Engineer: The surface this nanobody covers is mostly helical, with aromatic and aliphatic side chains lying among acidic and polar ones. It belongs to a thermonuclease family protein from Brachyspira.

The target sequence is: MDGDTISYNNNLYRFIGIDAPELEQVYGKEARDYVSNLIKNSDKVSMLVSSYDIFDRILCHVLIDDVPLAYYMIEEKLAKETVLKYGDNGFSEIASNIVYLSKFQGRRKFTDPARYRRENR

The starting nanobody is: DVQLVESGGGSVQAGGSLRLSCAASGKDVLIKYMGWFRQAPGKEREGVAAGFTLSNGRYYADSVKGRFTVSLDNAENTVYLQMNSLKPEDTALYYCAAGVRLSLRPLRQEYYDYWGQGTQVTVSS

Backbone model:
Amino acid sequence: MDGDTISYNNNLYRFIGIDAPELEQVYGKEARDYVSNLIKNSDKVSMLVSSYDIFDRILCHVLIDDVPLAYYMIEEKLAKETVLKYGDNGFSEIASNIVYLSKFQGRRKFTDPARYRRENR
Amino acid sequence: DVQLVESGGGSVQAGGSLRLSCAASGKDVLIKYMGWFRQAPGKEREGVAAGFTLSNGRYYADSVKGRFTVSLDNAENTVYLQMNSLKPEDTALYYCAAGVRLSLRPLRQEYYDYWGQGTQVTVSS
Repeated sequence: MDGDTISYNNNLYRFIGIDAPELEQVYGKEARDYVSNLIKNSDKVSMLVSSYDIFDRILCHVLIDDVPLAYYMIEEKLAKETVLKYGDNGFSEIASNIVYLSKFQGRRKFTDPARYRRENR
Repeated sequence: DVQLVESGGGSVQAGGSLRLSCAASGKDVLIKYMGWFRQAPGKEREGVAAGFTLSNGRYYADSVKGRFTVSLDNAENTVYLQMNSLKPEDTALYYCAAGVRLSLRPLRQEYYDYWGQGTQVTVSS
């Protein structure tokens, strides 16, 4: 489990619209722990499921007390938005807000995870 | 620098209705929550209702669920509180508040950054 995935009931869930640092990357464990704390400290967690990826992960938005988890991750600068590259996954309002929040918050705390993966194989 | 102006308070008989409004002014701040709090004499200020500006999230104290409705007009930066089936227990000074941070507890006053001066609601028997 890292900052953009969780496992539950033998299923792996991938959060859409964002990309969190890898566990080995700077802030990787902080991003994971922040997600865990959001889930632990909420009254209600629900999911909006989009599809499956090629690794059989469930692509979803997680809602923390009716607020998308992605918004929290962007606000804390613990995830990069990926909407501009990969689209809205069927949730246009949430996707637009992810992009908007990303631009409003400025620079993230870590190297782009996709770039990190390419440079550190 | 956000300024909040409440209106719509007044006196009404039990069972009646009132609609409060609160307009936010000021620039360069993304408001994420607008909420209503109230304080009766001799009591602590309590959260009543709040709305999330970036989706349809709406939050209510148990004491007002089904009777009060919070709504937002994002184009006018205005929050409303429709108060139906009013009870004498609803008598209080009602404050509008705005928060610029995401919060797991949108009815907790410590998560709000800007406050109005309040508008009095009095419900007589």

Numbering runs sequentially along each chain, with no antibody scheme. How is each candidate judged?

Analyst: Against the working design, meaning the best so far. All structures and outcomes here are computed predictions, and none comes from an assay.

Engineer: The first candidate is V100L+S103T, in CDR3. Binder V100 has no steady target contact, while S103 makes a backbone hydrogen bond to target Y72. Can it out-bind the starting design?

Analyst: Yes, it is predicted to, and both edits enter the working design. T103 keeps the bond, and L100 grazes target E75. Binder K32 stops packing against E75 but keeps its salt bridge, and binder Y59 loses its hydrogen bond to the backbone of target D65. The contacts don't explain the gain, and neither edit can be credited alone.

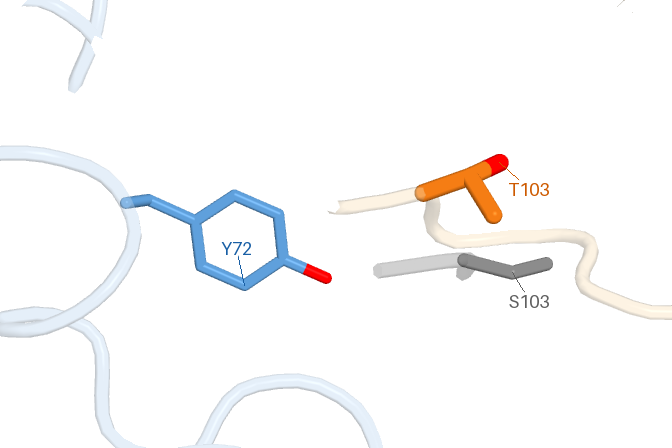
S103T beside target Y72, with the old side chain gray, the new one orange and the target blue. Here and below, any dashes link polar atoms that lie close in one sampled model; the text goes by what most predictions agree on, which may be fewer bonds.

Engineer: In CDR1, binder K32 pairs with target E75 and lies against target L101. In CDR3, R105 hydrogen-bonds to the backbone of target N41. How does binding shift, if at all, with K32L+R105L?

Analyst: Predicted binding shifts sharply downward, and the candidate is dropped. The nanobody can no longer be placed reliably. Leucine can make neither polar interaction, and removing positive charges near an acidic surface probably hurts, though the two effects can't be separated.

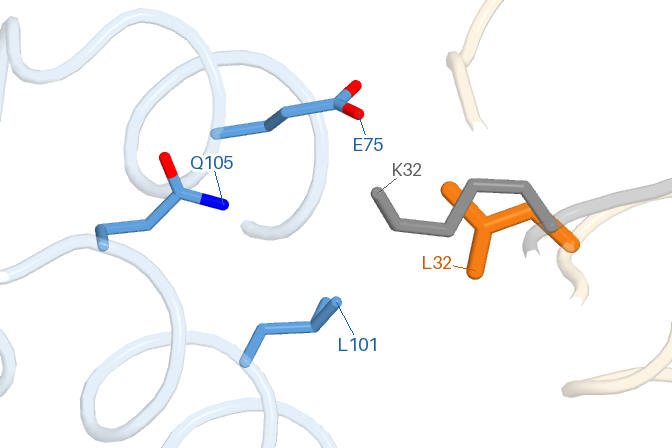
K32L with target E75, L101 and Q105.

Engineer: Evaluate R101N+L104F, both in CDR3. Binder R101 only brushes target E75, and binder L104 rests against target L38 and N41.

Analyst: It is predicted to underperform the working design by a wide margin, with no trustworthy arrangement of the complex. Phenylalanine may be too bulky for the leucine's niche, or the arginine's charge may be missed near E75.

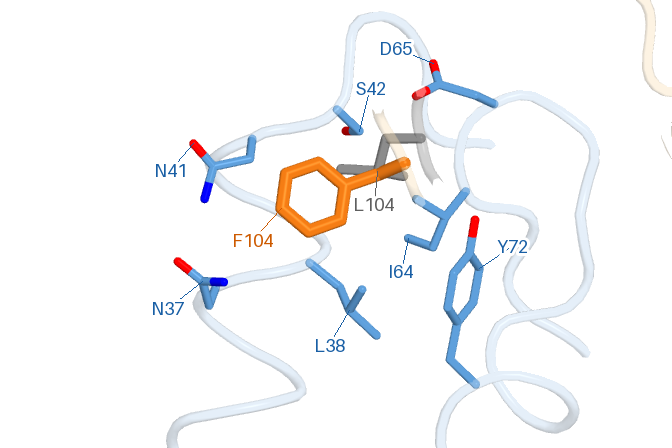
L104F amid target L38, N41, I64, Y72 and their neighbours.

Engineer: K32F+F52A replaces the lysine that meets target E75 and L101, along with a CDR2 ring lying against target Y71. Is binding diminished or enhanced?

Analyst: Diminished in the prediction, so the working design stands. F32 packs against target E75 and L101 but cannot form the salt bridge, and A52 makes no lasting contact. Binder L102 also loses its backbone hydrogen bond to E75. There are gains: binder L54 and Y59 hydrogen-bond to target Y71 and D65 respectively, and binder L104 reaches target I64. The losses at E75 plausibly outweigh them.

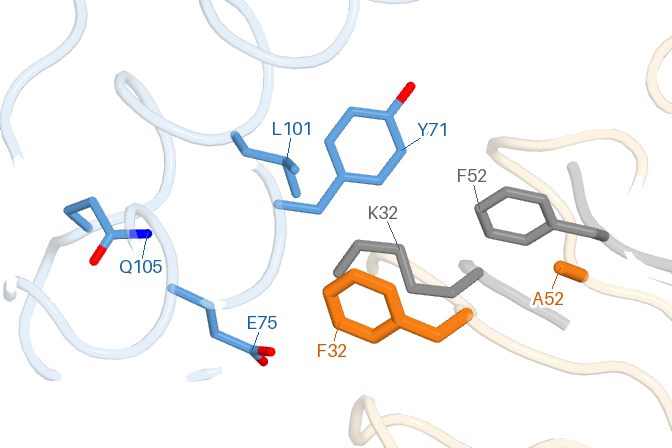
K32F+F52A with target Y71, E75, L101 and Q105.

Engineer: Binder N56, in CDR2, has no consistent partner on the target. Is complex formation favoured or disfavoured by N56G?

Analyst: Neither; the prediction is about the same, and N56 stays. Glycine finds no partner either, so this side chain seems to contribute little.

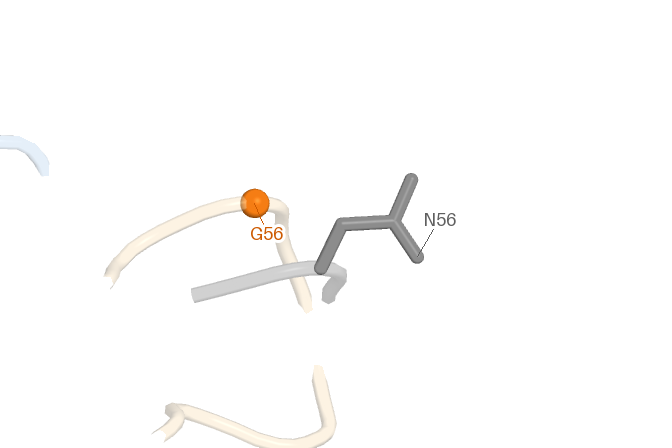
N56G, with no target residue near enough to draw.

Engineer: Binder L102, in CDR3, sits among target Y71, Y72 and E75, with a backbone hydrogen bond to E75. Is L102F worse or better at binding than the working design?

Analyst: Far worse, as modelled, and it isn't kept. No dependable binding mode emerges. A larger, rigid ring probably cannot fit where leucine tucks against the tyrosines.

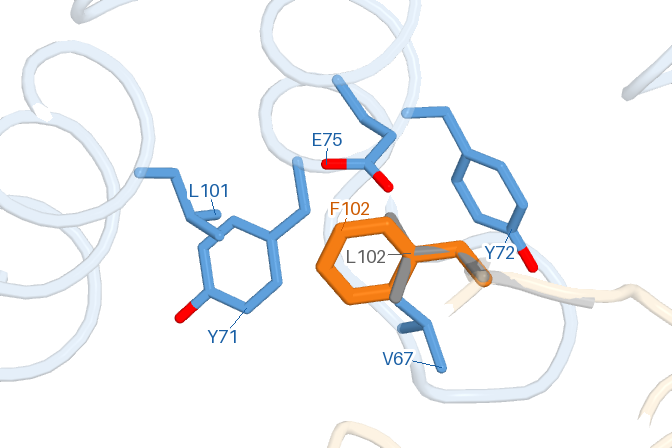
L102F with target V67, Y71, Y72, E75 and L101.

Engineer: L30M+L102Q changes that same leucine along with binder L30, which lies in CDR1 against target Y100, L101 and F104. Can this candidate out-bind the working design?

Analyst: No, it is predicted to fall far short, and its position on the target is uncertain. Glutamine would put a polar amide into a largely hydrophobic site, which could be enough to explain that. The cost of the more flexible methionine, if any, isn't isolated.

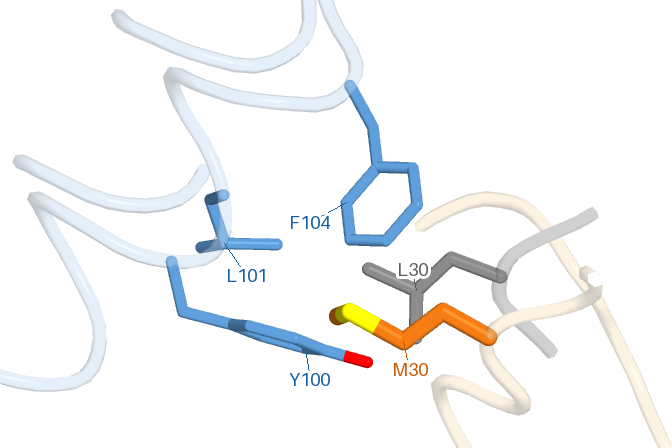
L30M with target Y100, L101 and F104.

Engineer: Binder V29, in CDR1, just skims target F104. Which way does binding move with V29Y, if it moves?

Analyst: Predicted binding hardly moves, so valine stays. The tyrosine makes no stable contact, suggesting a rim position where extra bulk goes unused.

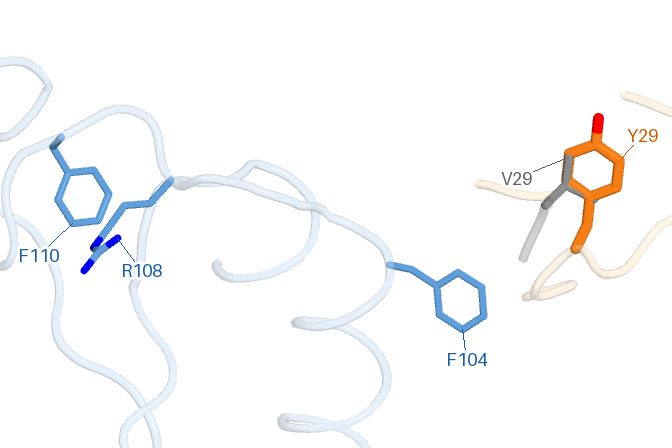
V29Y with target F104, R108 and F110.

Engineer: Binder T103 has that backbone hydrogen bond to target Y72. How does T103F compare with the working design?

Analyst: It probably matches it, going by the prediction, and threonine is retained. F103 touches Y72 only lightly, without the hydrogen bond, while binder Y59 regains its bond to the backbone of target D65. Those changes may offset each other, and the position appears to tolerate quite different side chains.

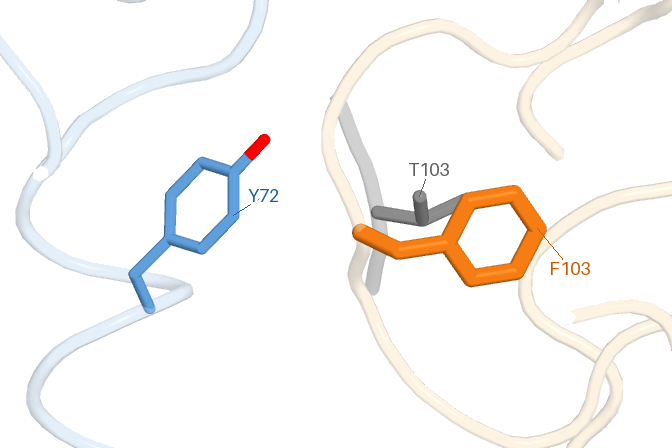
T103F beside target Y72.

Engineer: L102K puts a positive charge in place of the binder leucine that contacts target Y71, Y72 and E75. Is binding enhanced or diminished?

Analyst: Predicted binding is greatly diminished, and leucine stays. There is no reliable complex in which to look for a salt bridge to E75. Taken with the phenylalanine and glutamine candidates, this suggests that the site needs both leucine's shape and its nonpolar character.

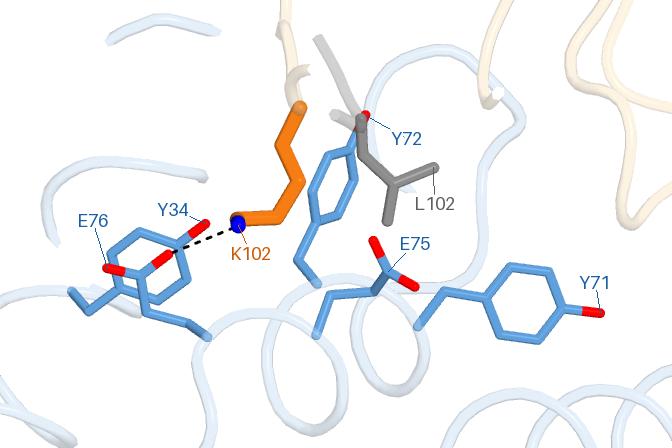
L102K with target Y34, Y71, Y72, E75 and E76.

Engineer: K32L+T103S swaps the binder lysine at target E75 and L101, and restores serine where threonine bonds to target Y72. Does it favour or disfavour complex formation?

Analyst: It strongly disfavours it in the prediction and is set aside. The nanobody finds no convincing placement. The starting design binds in the model with serine there, so suspicion falls on K32L. Both leucine and phenylalanine at that position give up the salt bridge, and every candidate carrying them fares worse, though always alongside another edit.

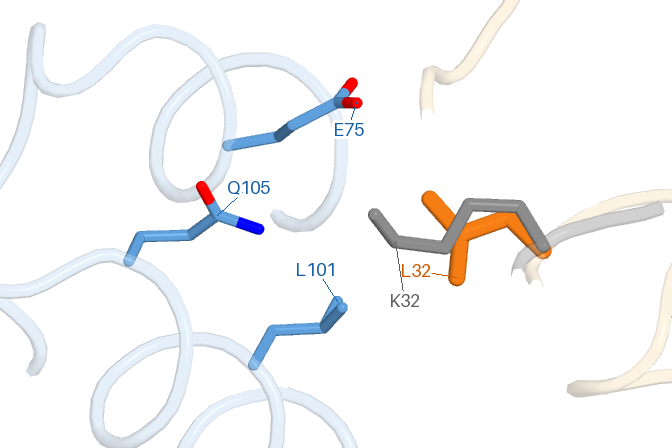
K32L near target E75, L101 and Q105.

Engineer: Binder G99, early in CDR3, makes no persistent target contact. Is G99A better or worse at binding than the working design?

Analyst: It is predicted to be better, and it is carried forward. Alanine makes no persistent contact either, so the contacts offer no explanation. It allows fewer backbone conformations than glycine and may help hold the loop in its binding shape.

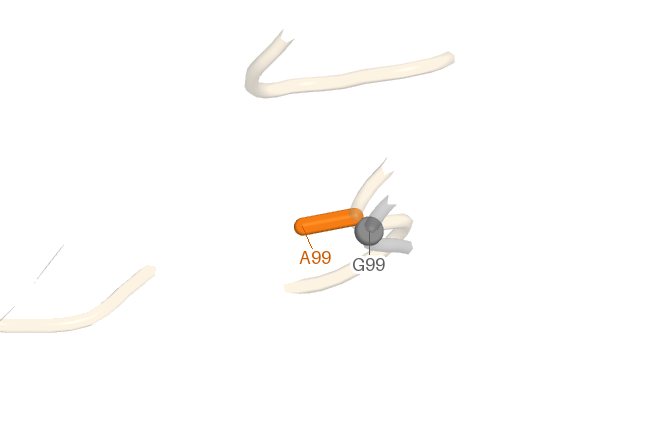
G99A, with no target residue within drawing range.

Engineer: Binder L104 still rests on target L38 and N41. Can L104I out-bind the updated working design?

Analyst: No, its predicted binding falls short, so leucine remains. Isoleucine keeps N41 and picks up target Y72, but loses L38. Branching closer to the backbone probably costs it the reach to that hydrophobic partner.

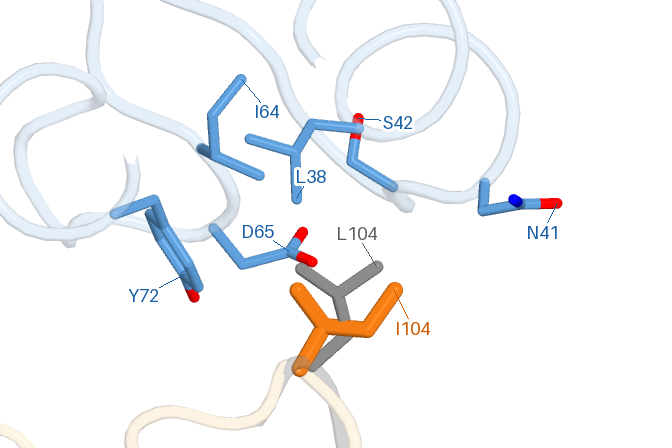
L104I with target L38, N41, S42, I64, D65 and Y72.

Engineer: Binder F52 now lies against target V67 and Y71, while Y111, in CDR3, has no regular target contact. How does binding shift, if at all, with F52A+Y111K?

Analyst: It shifts upward in the prediction, and both edits join the working design. A52 only grazes V67, and K111 has no steady partner. However, binder L54 gains a backbone hydrogen bond to Y71, and binder S55 and Y59 bond to the backbones of target D66 and D65 respectively.

Removing the ring may let CDR2 settle closer. The L54 and Y59 bonds also appear with K32F+F52A, where losing the lysine may mask a benefit. Still, K111 could help through its charge, so the credit belongs to the pair.

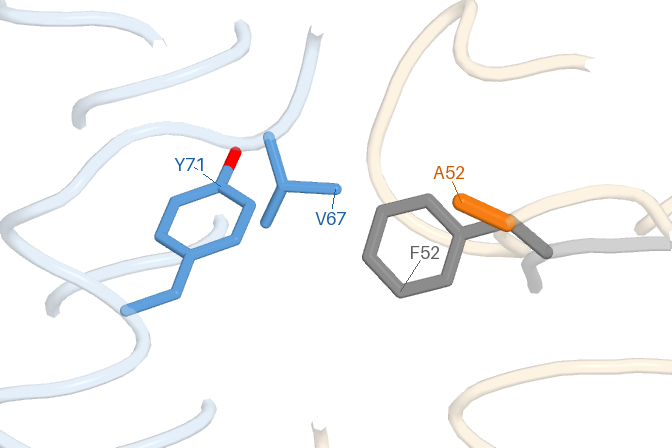
F52A with target V67 and Y71.

Engineer: Binder L54 packs against target Y71, N97 and L101, with backbone hydrogen bonds to Y71 and N97. Binder K32 still meets target E75 and L101. Evaluate K32N+L54Q.

Analyst: It is expected to underperform badly, and neither edit is kept. The bound geometry is too uncertain to read contacts from. Asparagine is short and uncharged, and glutamine is more polar than leucine, so the salt bridge and the hydrophobic packing may both suffer.

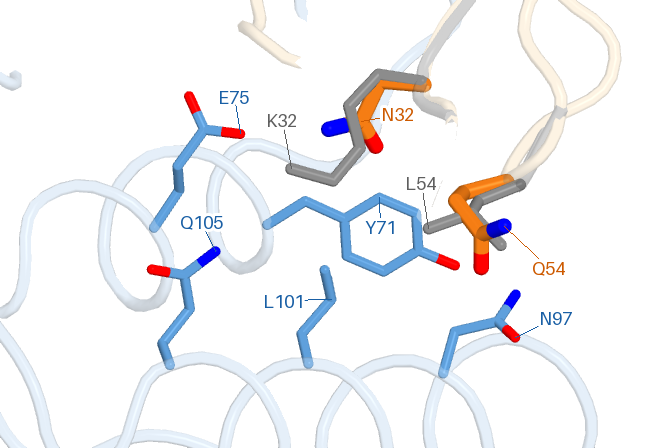
K32N+L54Q laid onto the earlier design's pose, with target Y71, E75, N97, L101 and Q105.

Engineer: Which design is best overall?

Analyst: The one carrying F52A+G99A+V100L+S103T+Y111K. It is predicted to bind far better than the start, with a confidently modelled interface.

Its sequence is: DVQLVESGGGSVQAGGSLRLSCAASGKDVLIKYMGWFRQAPGKEREGVAAGATLSNGRYYADSVKGRFTVSLDNAENTVYLQMNSLKPEDTALYYCAAALRLTLRPLRQEKYDYWGQGTQVTVSS

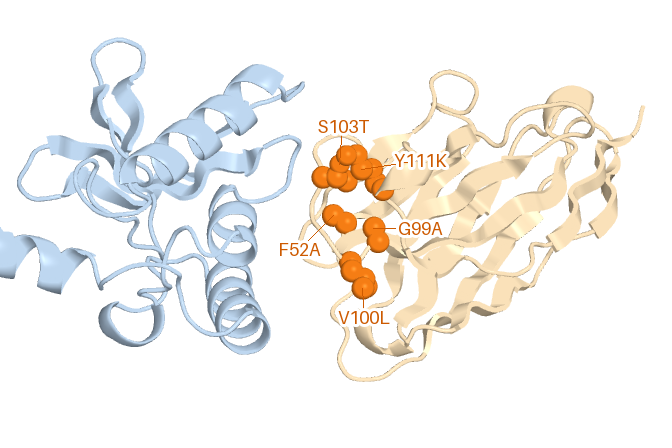
The whole final complex, with the target pale blue, the binder pale orange and the side chains that differ from the start as orange spheres.

Engineer: What does this target want from a binder?

Analyst: The predictions favour leucines on its hydrophobic patches. The clearest cases are binder L102, against target Y71, Y72 and E75, and binder L104, against target L38 and N41. Binder L30 covers target Y100, L101 and F104, and binder L54 covers target Y71, N97 and L101, though these two are changed only in paired edits.

They also favour positive charge near target E75. In the final model, binder K32 forms a salt bridge to it, and binder R101 pairs with both E75 and target E76. Hydrogen bonds involving the backbone, made by binder L54, S55, Y59, L102, T103 and R105, complete the interface. Alanine is favoured at binder position 99, and at 52 when accompanied by K111, while positions 29, 56 and 103 accept the single edits tried.

The predictions argue against an aromatic, polar or charged side chain at binder position 102, a different shape at 104, and combinations that remove the lysine at 32.